Nanobody mutants against the toxin RelE

The target was the addiction module toxin RelE from an unclassified Candidatus Micrarchaeota organism. The modeled site was a largely hydrophobic surface where a strand lay beside helical segments.

Target sequence: MDSFEINFEPGWDKYFAKLDHPVQERILKKIMQLQSGIQSRHLKHGLSFFVEEIGGYRIAFKSDDTAKKRKVYFAGSHKDYEKWYKSQ

Starting nanobody (VHH): QLQLVESGGGLVQAGGSLRLSCTASGSANNMGWFRQGPGKEREFVAVILRGGGITYYVDSVKGRFTISRDNAKNTLYLQMNSLKSEDTAVYYCAAGGFGDSEDYEYWGKGTRVTVSS

Folding the sequences together gives this model.
Amino acid sequence: MDSFEINFEPGWDKYFAKLDHPVQERILKKIMQLQSGIQSRHLKHGLSFFVEEIGGYRIAFKSDDTAKKRKVYFAGSHKDYEKWYKSQ
Amino acid sequence: QLQLVESGGGLVQAGGSLRLSCTASGSANNMGWFRQGPGKEREFVAVILRGGGITYYVDSVKGRFTISRDNAKNTLYLQMNSLKSEDTAVYYCAAGGFGDSEDYEYWGKGTRVTVSS
Repeated sequence: MDSFEINFEPGWDKYFAKLDHPVQERILKKIMQLQSGIQSRHLKHGLSFFVEEIGGYRIAFKSDDTAKKRKVYFAGSHKDYEKWYKSQ
Repeated sequence: QLQLVESGGGLVQAGGSLRLSCTASGSANNMGWFRQGPGKEREFVAVILRGGGITYYVDSVKGRFTISRDNAKNTLYLQMNSLKSEDTAVYYCAAGGFGDSEDYEYWGKGTRVTVSS
């Protein structure tokens, strides 16, 4: 019970689409694991994103723990994450 | 309100191939396939995101199954190659989710695949 619904913000895949397929698979597996309520590092940029780390890669998402919904806003390399959040 | 209709199921010998189709009554977000074998729980098989270029598969079908979609025809496909007896199941088309079956808002009625040894 208490599984999170996973949604994707339009444009989330701008940087993700450029990643090698094996890297995409690792990231998608981690995104699917966000359904289980995994504790994540909170990173503030005025928009209160949570960030999961997978080696040199990052997933940024928002979480509504009451509604059991999480929305993925970014997935990509750490370098691209820095570029992405500066435009938020 | 979205209707999903699967087709392409049937009887096939081990090592054979089948292609499943699922036609949606309108535009759908992420689409996926689930299956339920005899006496088993429904399990995730594969998902393809709306853009069509991003896919994810359960480990047991990687390299054998290929999910694809044609957004102009509102149709989802599952190409199943190198079929094994453990692939015997009712295959369900689902839409509007990503992960576990609870995420998906719309479901087809299923198409039966039987793999004979």

Numbering ran sequentially along each chain, without an antibody scheme. All structures and effects on binding were computational predictions, and none was measured.

In the starting model, binder F98 sat among target I6, F8, L28, I31 and M32. Binder L49 rested on target W12, and binder I54 covered target W12, D13, F16 and L28. Binder Y56 lay along target L28, K29 and M32, the last of which also met binder F44. Binder K62 formed a salt bridge with target E25, while binder D100 and D103 hydrogen-bonded to target Q35. Each mutant was built on and compared with the best design so far, called the working design.

1. Applied to the starting binder, D100→F + D103→S was predicted to be detrimental to binding. Both aspartates had hydrogen-bonded to target Q35, D100 through a backbone bond, and the mutant could not be placed reliably. This pair alone did not show which substitution was responsible, and it was dropped.

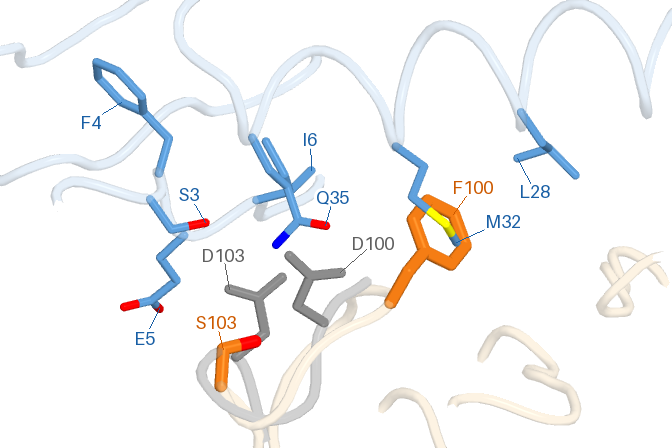
D100→F + D103→S near target F4, E5, I6 and Q35, with old side chains gray, new ones orange and target residues blue. These views use one predicted model apiece and draw its polar contacts as dashes; the text goes by what most predictions agree on, which may be fewer bonds.

2. When F98→L was modeled, the complex was destabilized. The ring had fitted among target I6, F8, L28, I31 and M32, and no dependable pose emerged without it. Leucine, though hydrophobic, probably covered too little of this patch, and phenylalanine stayed.

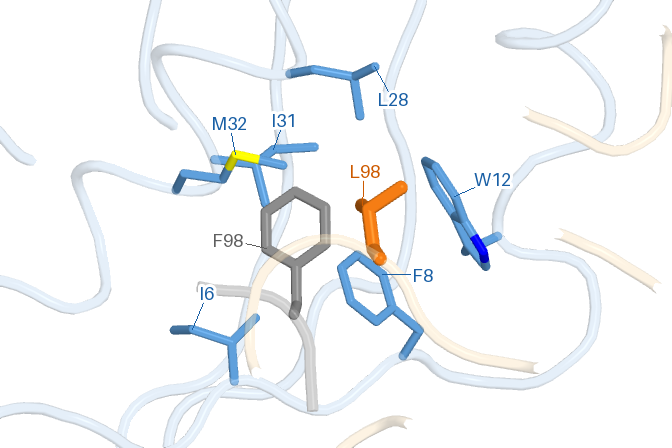
F98→L among target I6, F8, W12, L28, I31 and M32.

3. Following D103→S alone, the complex showed improved predicted binding. A hydrogen bond to target Q35 gave way to a glancing contact, so the contacts did not explain the gain. The result did point to D100→F as the liability in mutant 1. D103→S entered the working design.

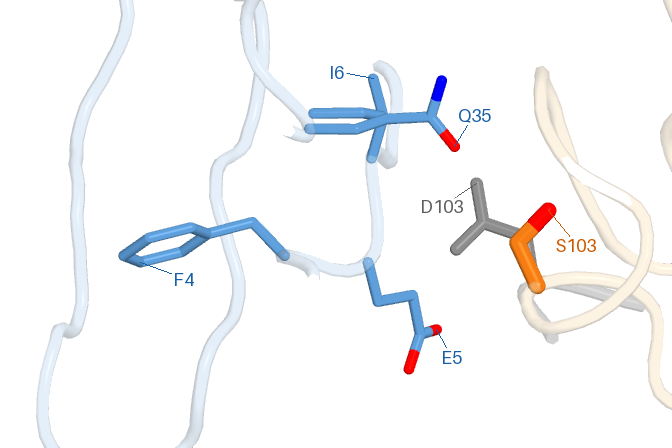
D103→S beside target F4, E5, I6 and Q35.

4. With T55→D + Y56→W, engagement with the target was expected to be severely impaired. Binder T55 had grazed target H21 and L28, while binder Y56 had lain against target E25, L28, K29 and M32. The mutant had no trustworthy pose and was discarded. A new negative charge near target E25 or the bulkier indole could have been the cause.

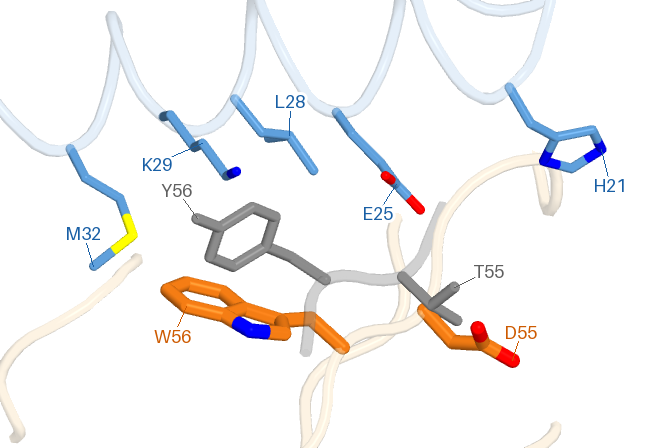
T55→D + Y56→W facing target H21, E25, L28, K29 and M32.

5. Applied to the binder now carrying S103, F98→L was predicted to be strongly detrimental. The ring had occupied the same hydrophobic patch as before, and placement again became uncertain. The serine evidently could not compensate, so F98 was retained.

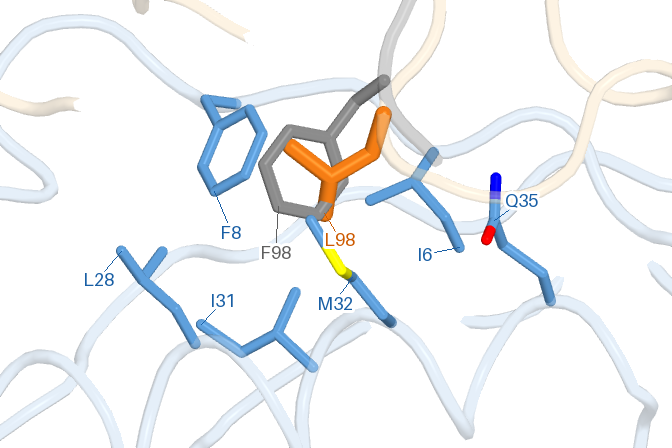
F98→L with target I6, F8, L28, I31, M32 and Q35.

6. When Y56→V was modeled, the complex was greatly destabilized. Tyrosine had spanned target E25, L28, K29 and M32, whereas valine yielded no settled arrangement and was rejected. The pose at this stage may have relied on the tyrosine's fit along that helix.

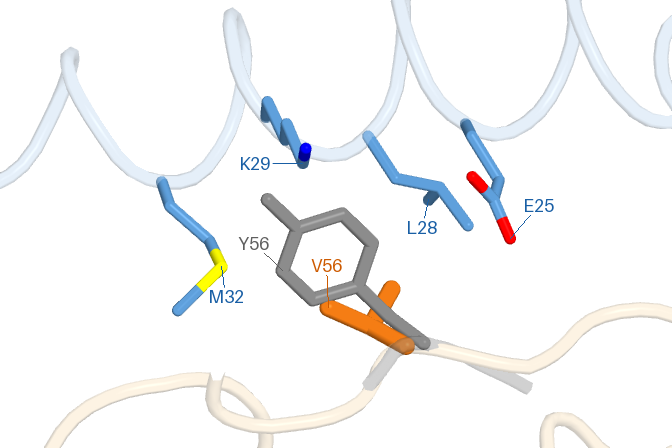
Y56→V opposite target E25, L28, K29 and M32.

7. Following I54→R + D100→E, the complex showed sharply impaired predicted binding. Binder I54 had covered target W12, D13, F16 and L28, and binder D100 had held target Q35. The mutant could not be positioned with confidence and was set aside. Arginine plausibly suited that mostly nonpolar surface poorly, although the longer acid may also have contributed.

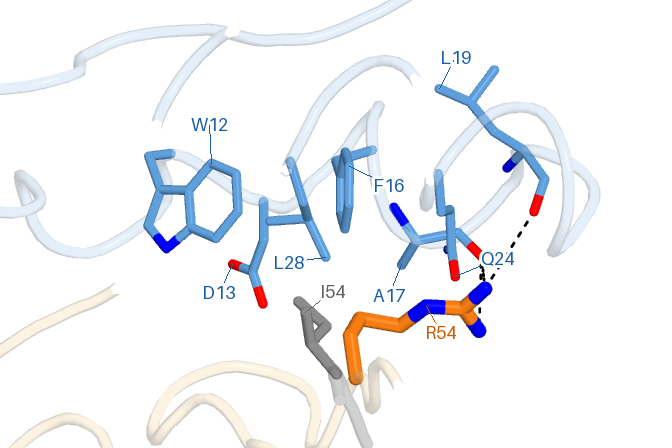
I54→R near target W12, D13, F16, A17 and L28.

8. With G99→V + D100→L, engagement was expected to be much weaker. Binder G99 had skimmed target M32 and Q35, next to the backbone hydrogen bond between binder D100 and target Q35. No reliable complex resulted, perhaps because the branched side chains distorted the loop carrying binder F98. Neither was kept.

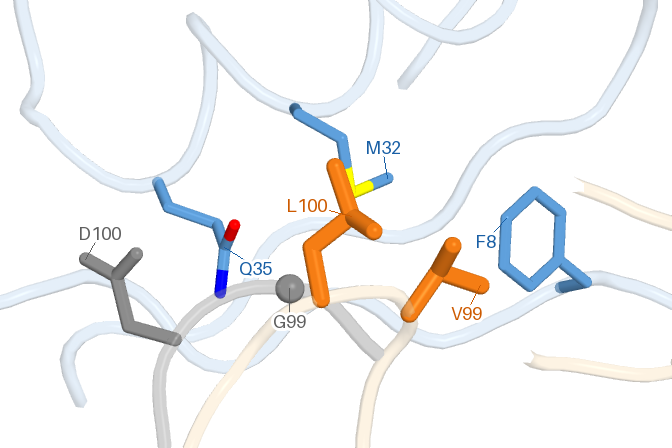
G99→V + D100→L beside target F8, M32 and Q35.

9. Applied to the working design, F98→V was predicted to be highly detrimental. The ring's packing with target I6, F8, L28, I31 and M32 was replaced by an uncertain pose. Like leucine, valine appeared too small for the patch and was not adopted.

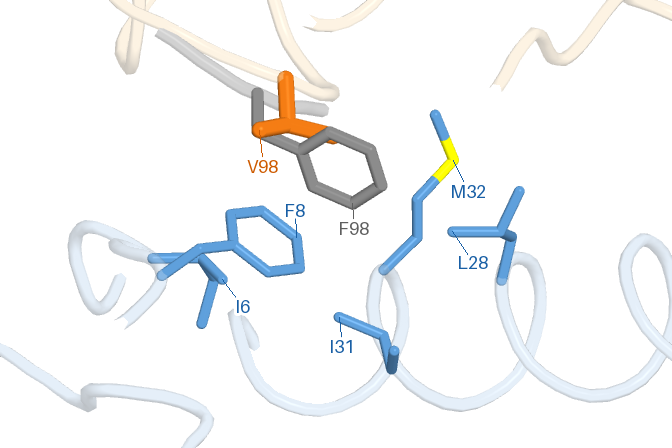
F98→V among target I6, F8, L28, I31 and M32.

10. When R50→G was modeled, the complex was stabilized. Arginine had made no lasting target contact, but glycine formed a backbone hydrogen bond to target W12, and the pose shifted. Binder N29 now lay against target N7 and bonded to the backbone of target F8, while binder N30 bonded to that of target I6. In exchange, binder Y56 left target K29 and M32, and binder D100 lost its bond to target Q35. Removing the long side chain probably allowed this resettling, and the mutant became the working design.

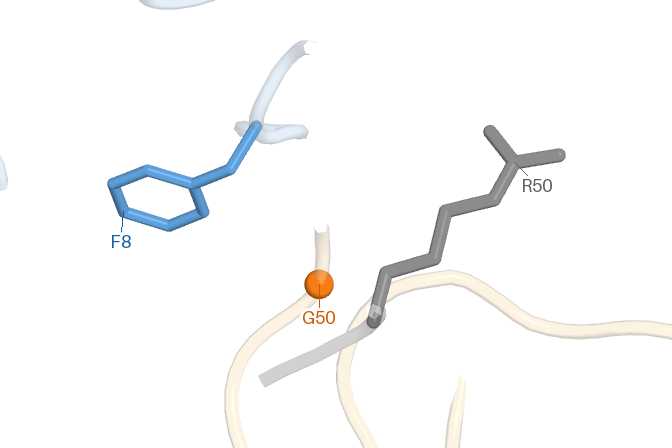
R50→G near target F8.

11. Following N29→L + G51→L, the complex showed far poorer predicted binding. Leucine lacked the amide with which binder N29 had presumably bonded to the backbone of target F8. Binder G51 had brushed target F8, E9, P10 and W12, where space may have been tight. Either change could have explained the absence of a credible pose, and both were dropped.

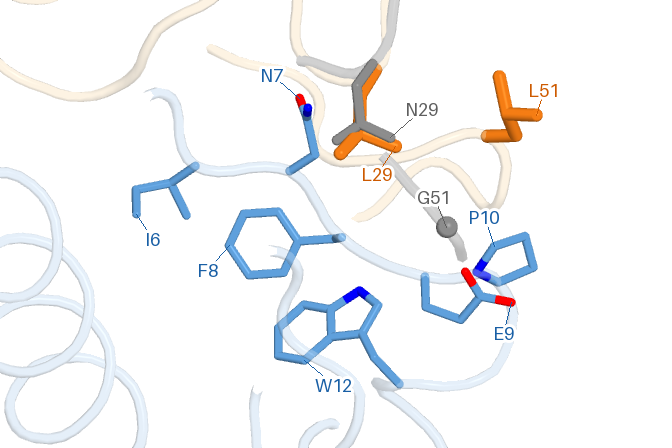
N29→L + G51→L along target I6, N7, F8, E9, P10 and W12.

12. With G51→Y + Y56→S, engagement was expected to be greatly impaired. Binder Y56 had by now been hydrogen-bonding to target Q24 and leaning on target L28. The mutant found no convincing placement and was abandoned. Bulk at binder position 51, beside the target loop, was a suspect shared with mutant 11, but neither mutant isolated it.

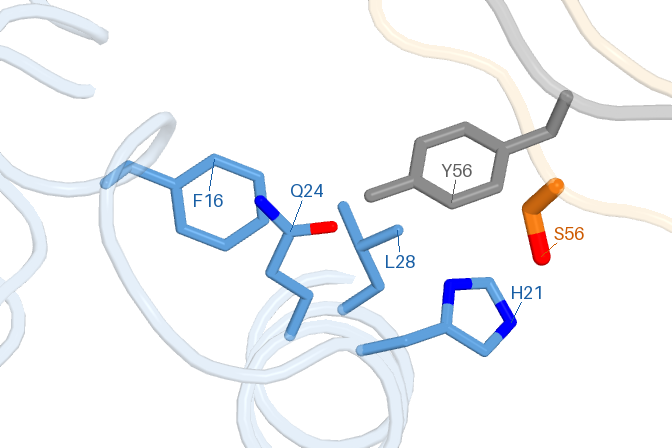
Y56→S near target F16, H21, Q24 and L28.

13. Applied to the working design, G53→R was predicted to be detrimental. Glycine had lightly touched target D13, and arginine added only a faint contact with target A17. No salt bridge formed with the nearby acid, but the contacts gave no clear reason for the decline. Glycine stayed.

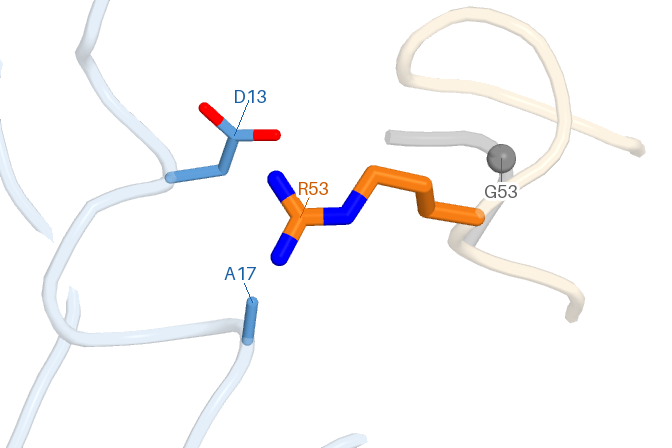
G53→R beside target D13 and A17.

14. When G53→R + Y104→A was modeled, the complex was severely destabilized. The pose became unreliable, and the pair was rejected. The drop exceeded that for G53→R alone, implicating the loss of binder Y104. Since this tyrosine had no persistent target contact, it may have supported the binder's own loop.

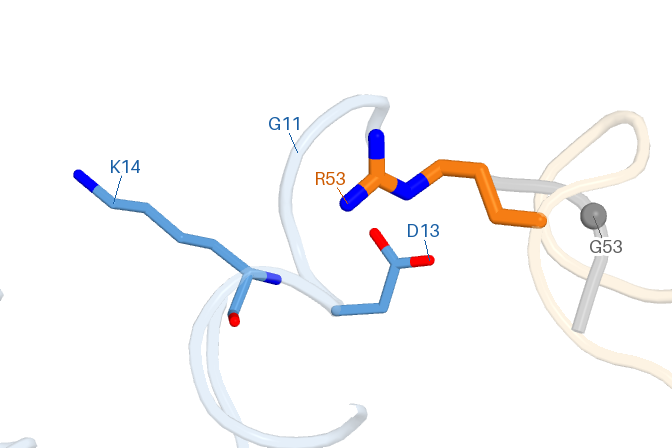
G53→R with target G11, D13 and K14.

15. Following L49→M, the complex showed impaired predicted binding. Leucine had touched target F8 and W12, whereas methionine kept only the former. The pose shifted, returning binder Y56 to target M32 and restoring the bond from binder D100 to target Q35. Binder N29 and N30, however, lost their hydrogen bonds to the target strand. The trade appeared unfavorable, and leucine was kept.

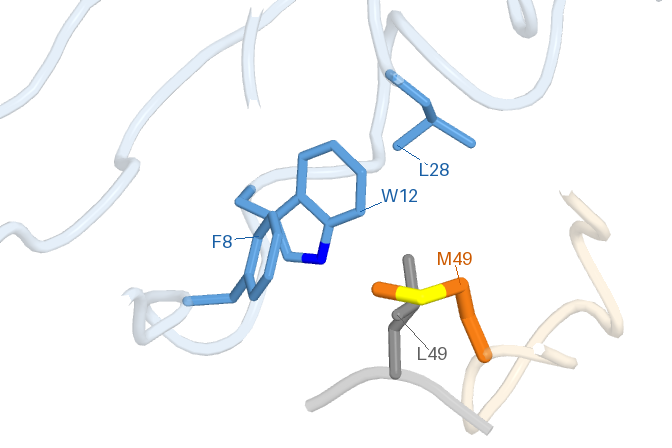
L49→M against target F8, W12 and L28.

16. With Y56→D + F98→W, engagement was expected to be enhanced. Aspartate gave up the tyrosine's contacts with target Q24 and L28. Tryptophan reached target L28 while preserving the packing on target I6, F8, I31 and M32 and a backbone hydrogen bond to target Q35. New backbone bonds also joined binder G51 to target G11 and binder G53 to target D13. Neither substitution could be credited alone, and both were carried forward.

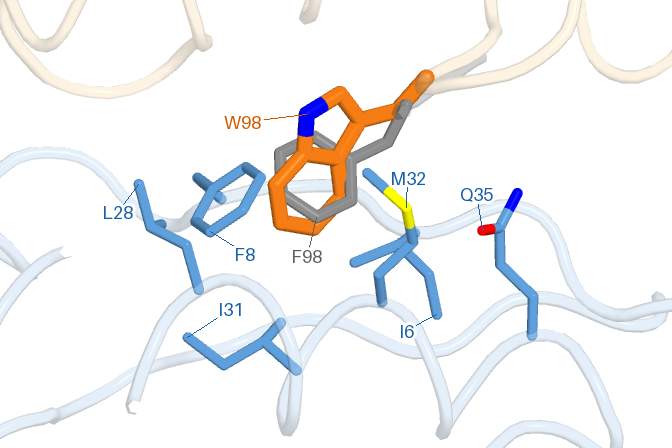
F98→W among target I6, F8, L28, I31, M32 and Q35.

17. Applied to that design, G53→H + W98→F was predicted to be beneficial. Histidine kept the backbone bond to target D13, and phenylalanine retained the tryptophan's contacts except target L28. Binder I54 gained packing against target A17, suggesting a closer fit on that helix, though the two substitutions were not separated. Both were kept.

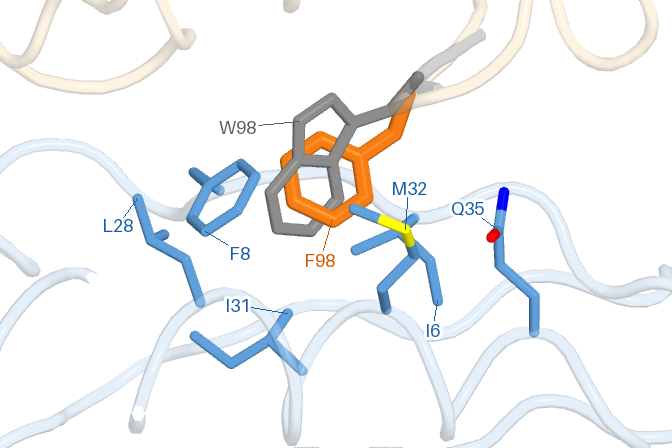
W98→F among target I6, F8, L28, I31, M32 and Q35.

Mutant 17 was the best design overall, with a confidently modeled interface and far better predicted binding than the start. Its net substitutions were R50→G + G53→H + Y56→D + D103→S.

Final sequence: QLQLVESGGGLVQAGGSLRLSCTASGSANNMGWFRQGPGKEREFVAVILGGGHITDYVDSVKGRFTISRDNAKNTLYLQMNSLKSEDTAVYYCAAGGFGDSESYEYWGKGTRVTVSS

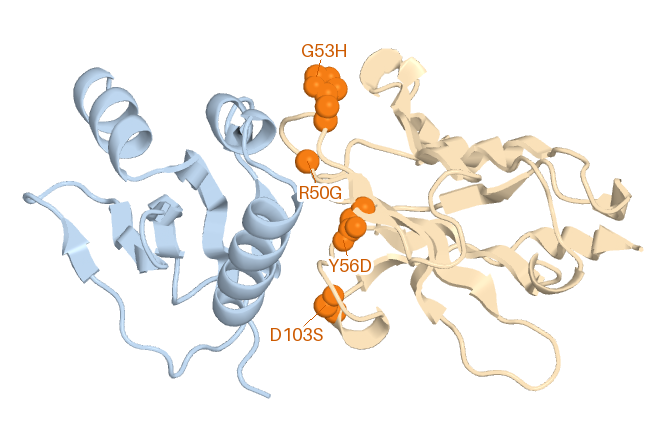
The whole final complex, with the target pale blue, the binder pale orange and side chains that differ from the start as orange spheres.

For this target, the predictions favored an aromatic ring at binder position 98, set against target I6, F8, I31 and M32. Phenylalanine and tryptophan both appeared in improved designs, while leucine and valine fared poorly. Binder L49 supplied branched hydrophobic packing on target F8 and W12, where it was preferred to methionine, and binder I54 covered target W12, D13, F16 and A17.

Around that core, the favored pose used hydrogen bonds involving the backbone. Binder N29 and N30 reached the target strand, while binder G50, G51 and H53 bonded to target W12, G11 and D13, respectively. Glycine was preferred to arginine at binder position 50, and serine to aspartate at 103. Binder Y56 mattered in the early pose but proved replaceable in the later one, alongside F98→W.

The predictions argued against arginine at binder position 53, phenylalanine at 100 and alanine at 104. Less certainly, since the substitutions came in pairs, they also disfavored bulk at binder position 51, leucine at 29 and arginine at 54. Binder E105 remained close to target E5, a possible charge repulsion that went untested.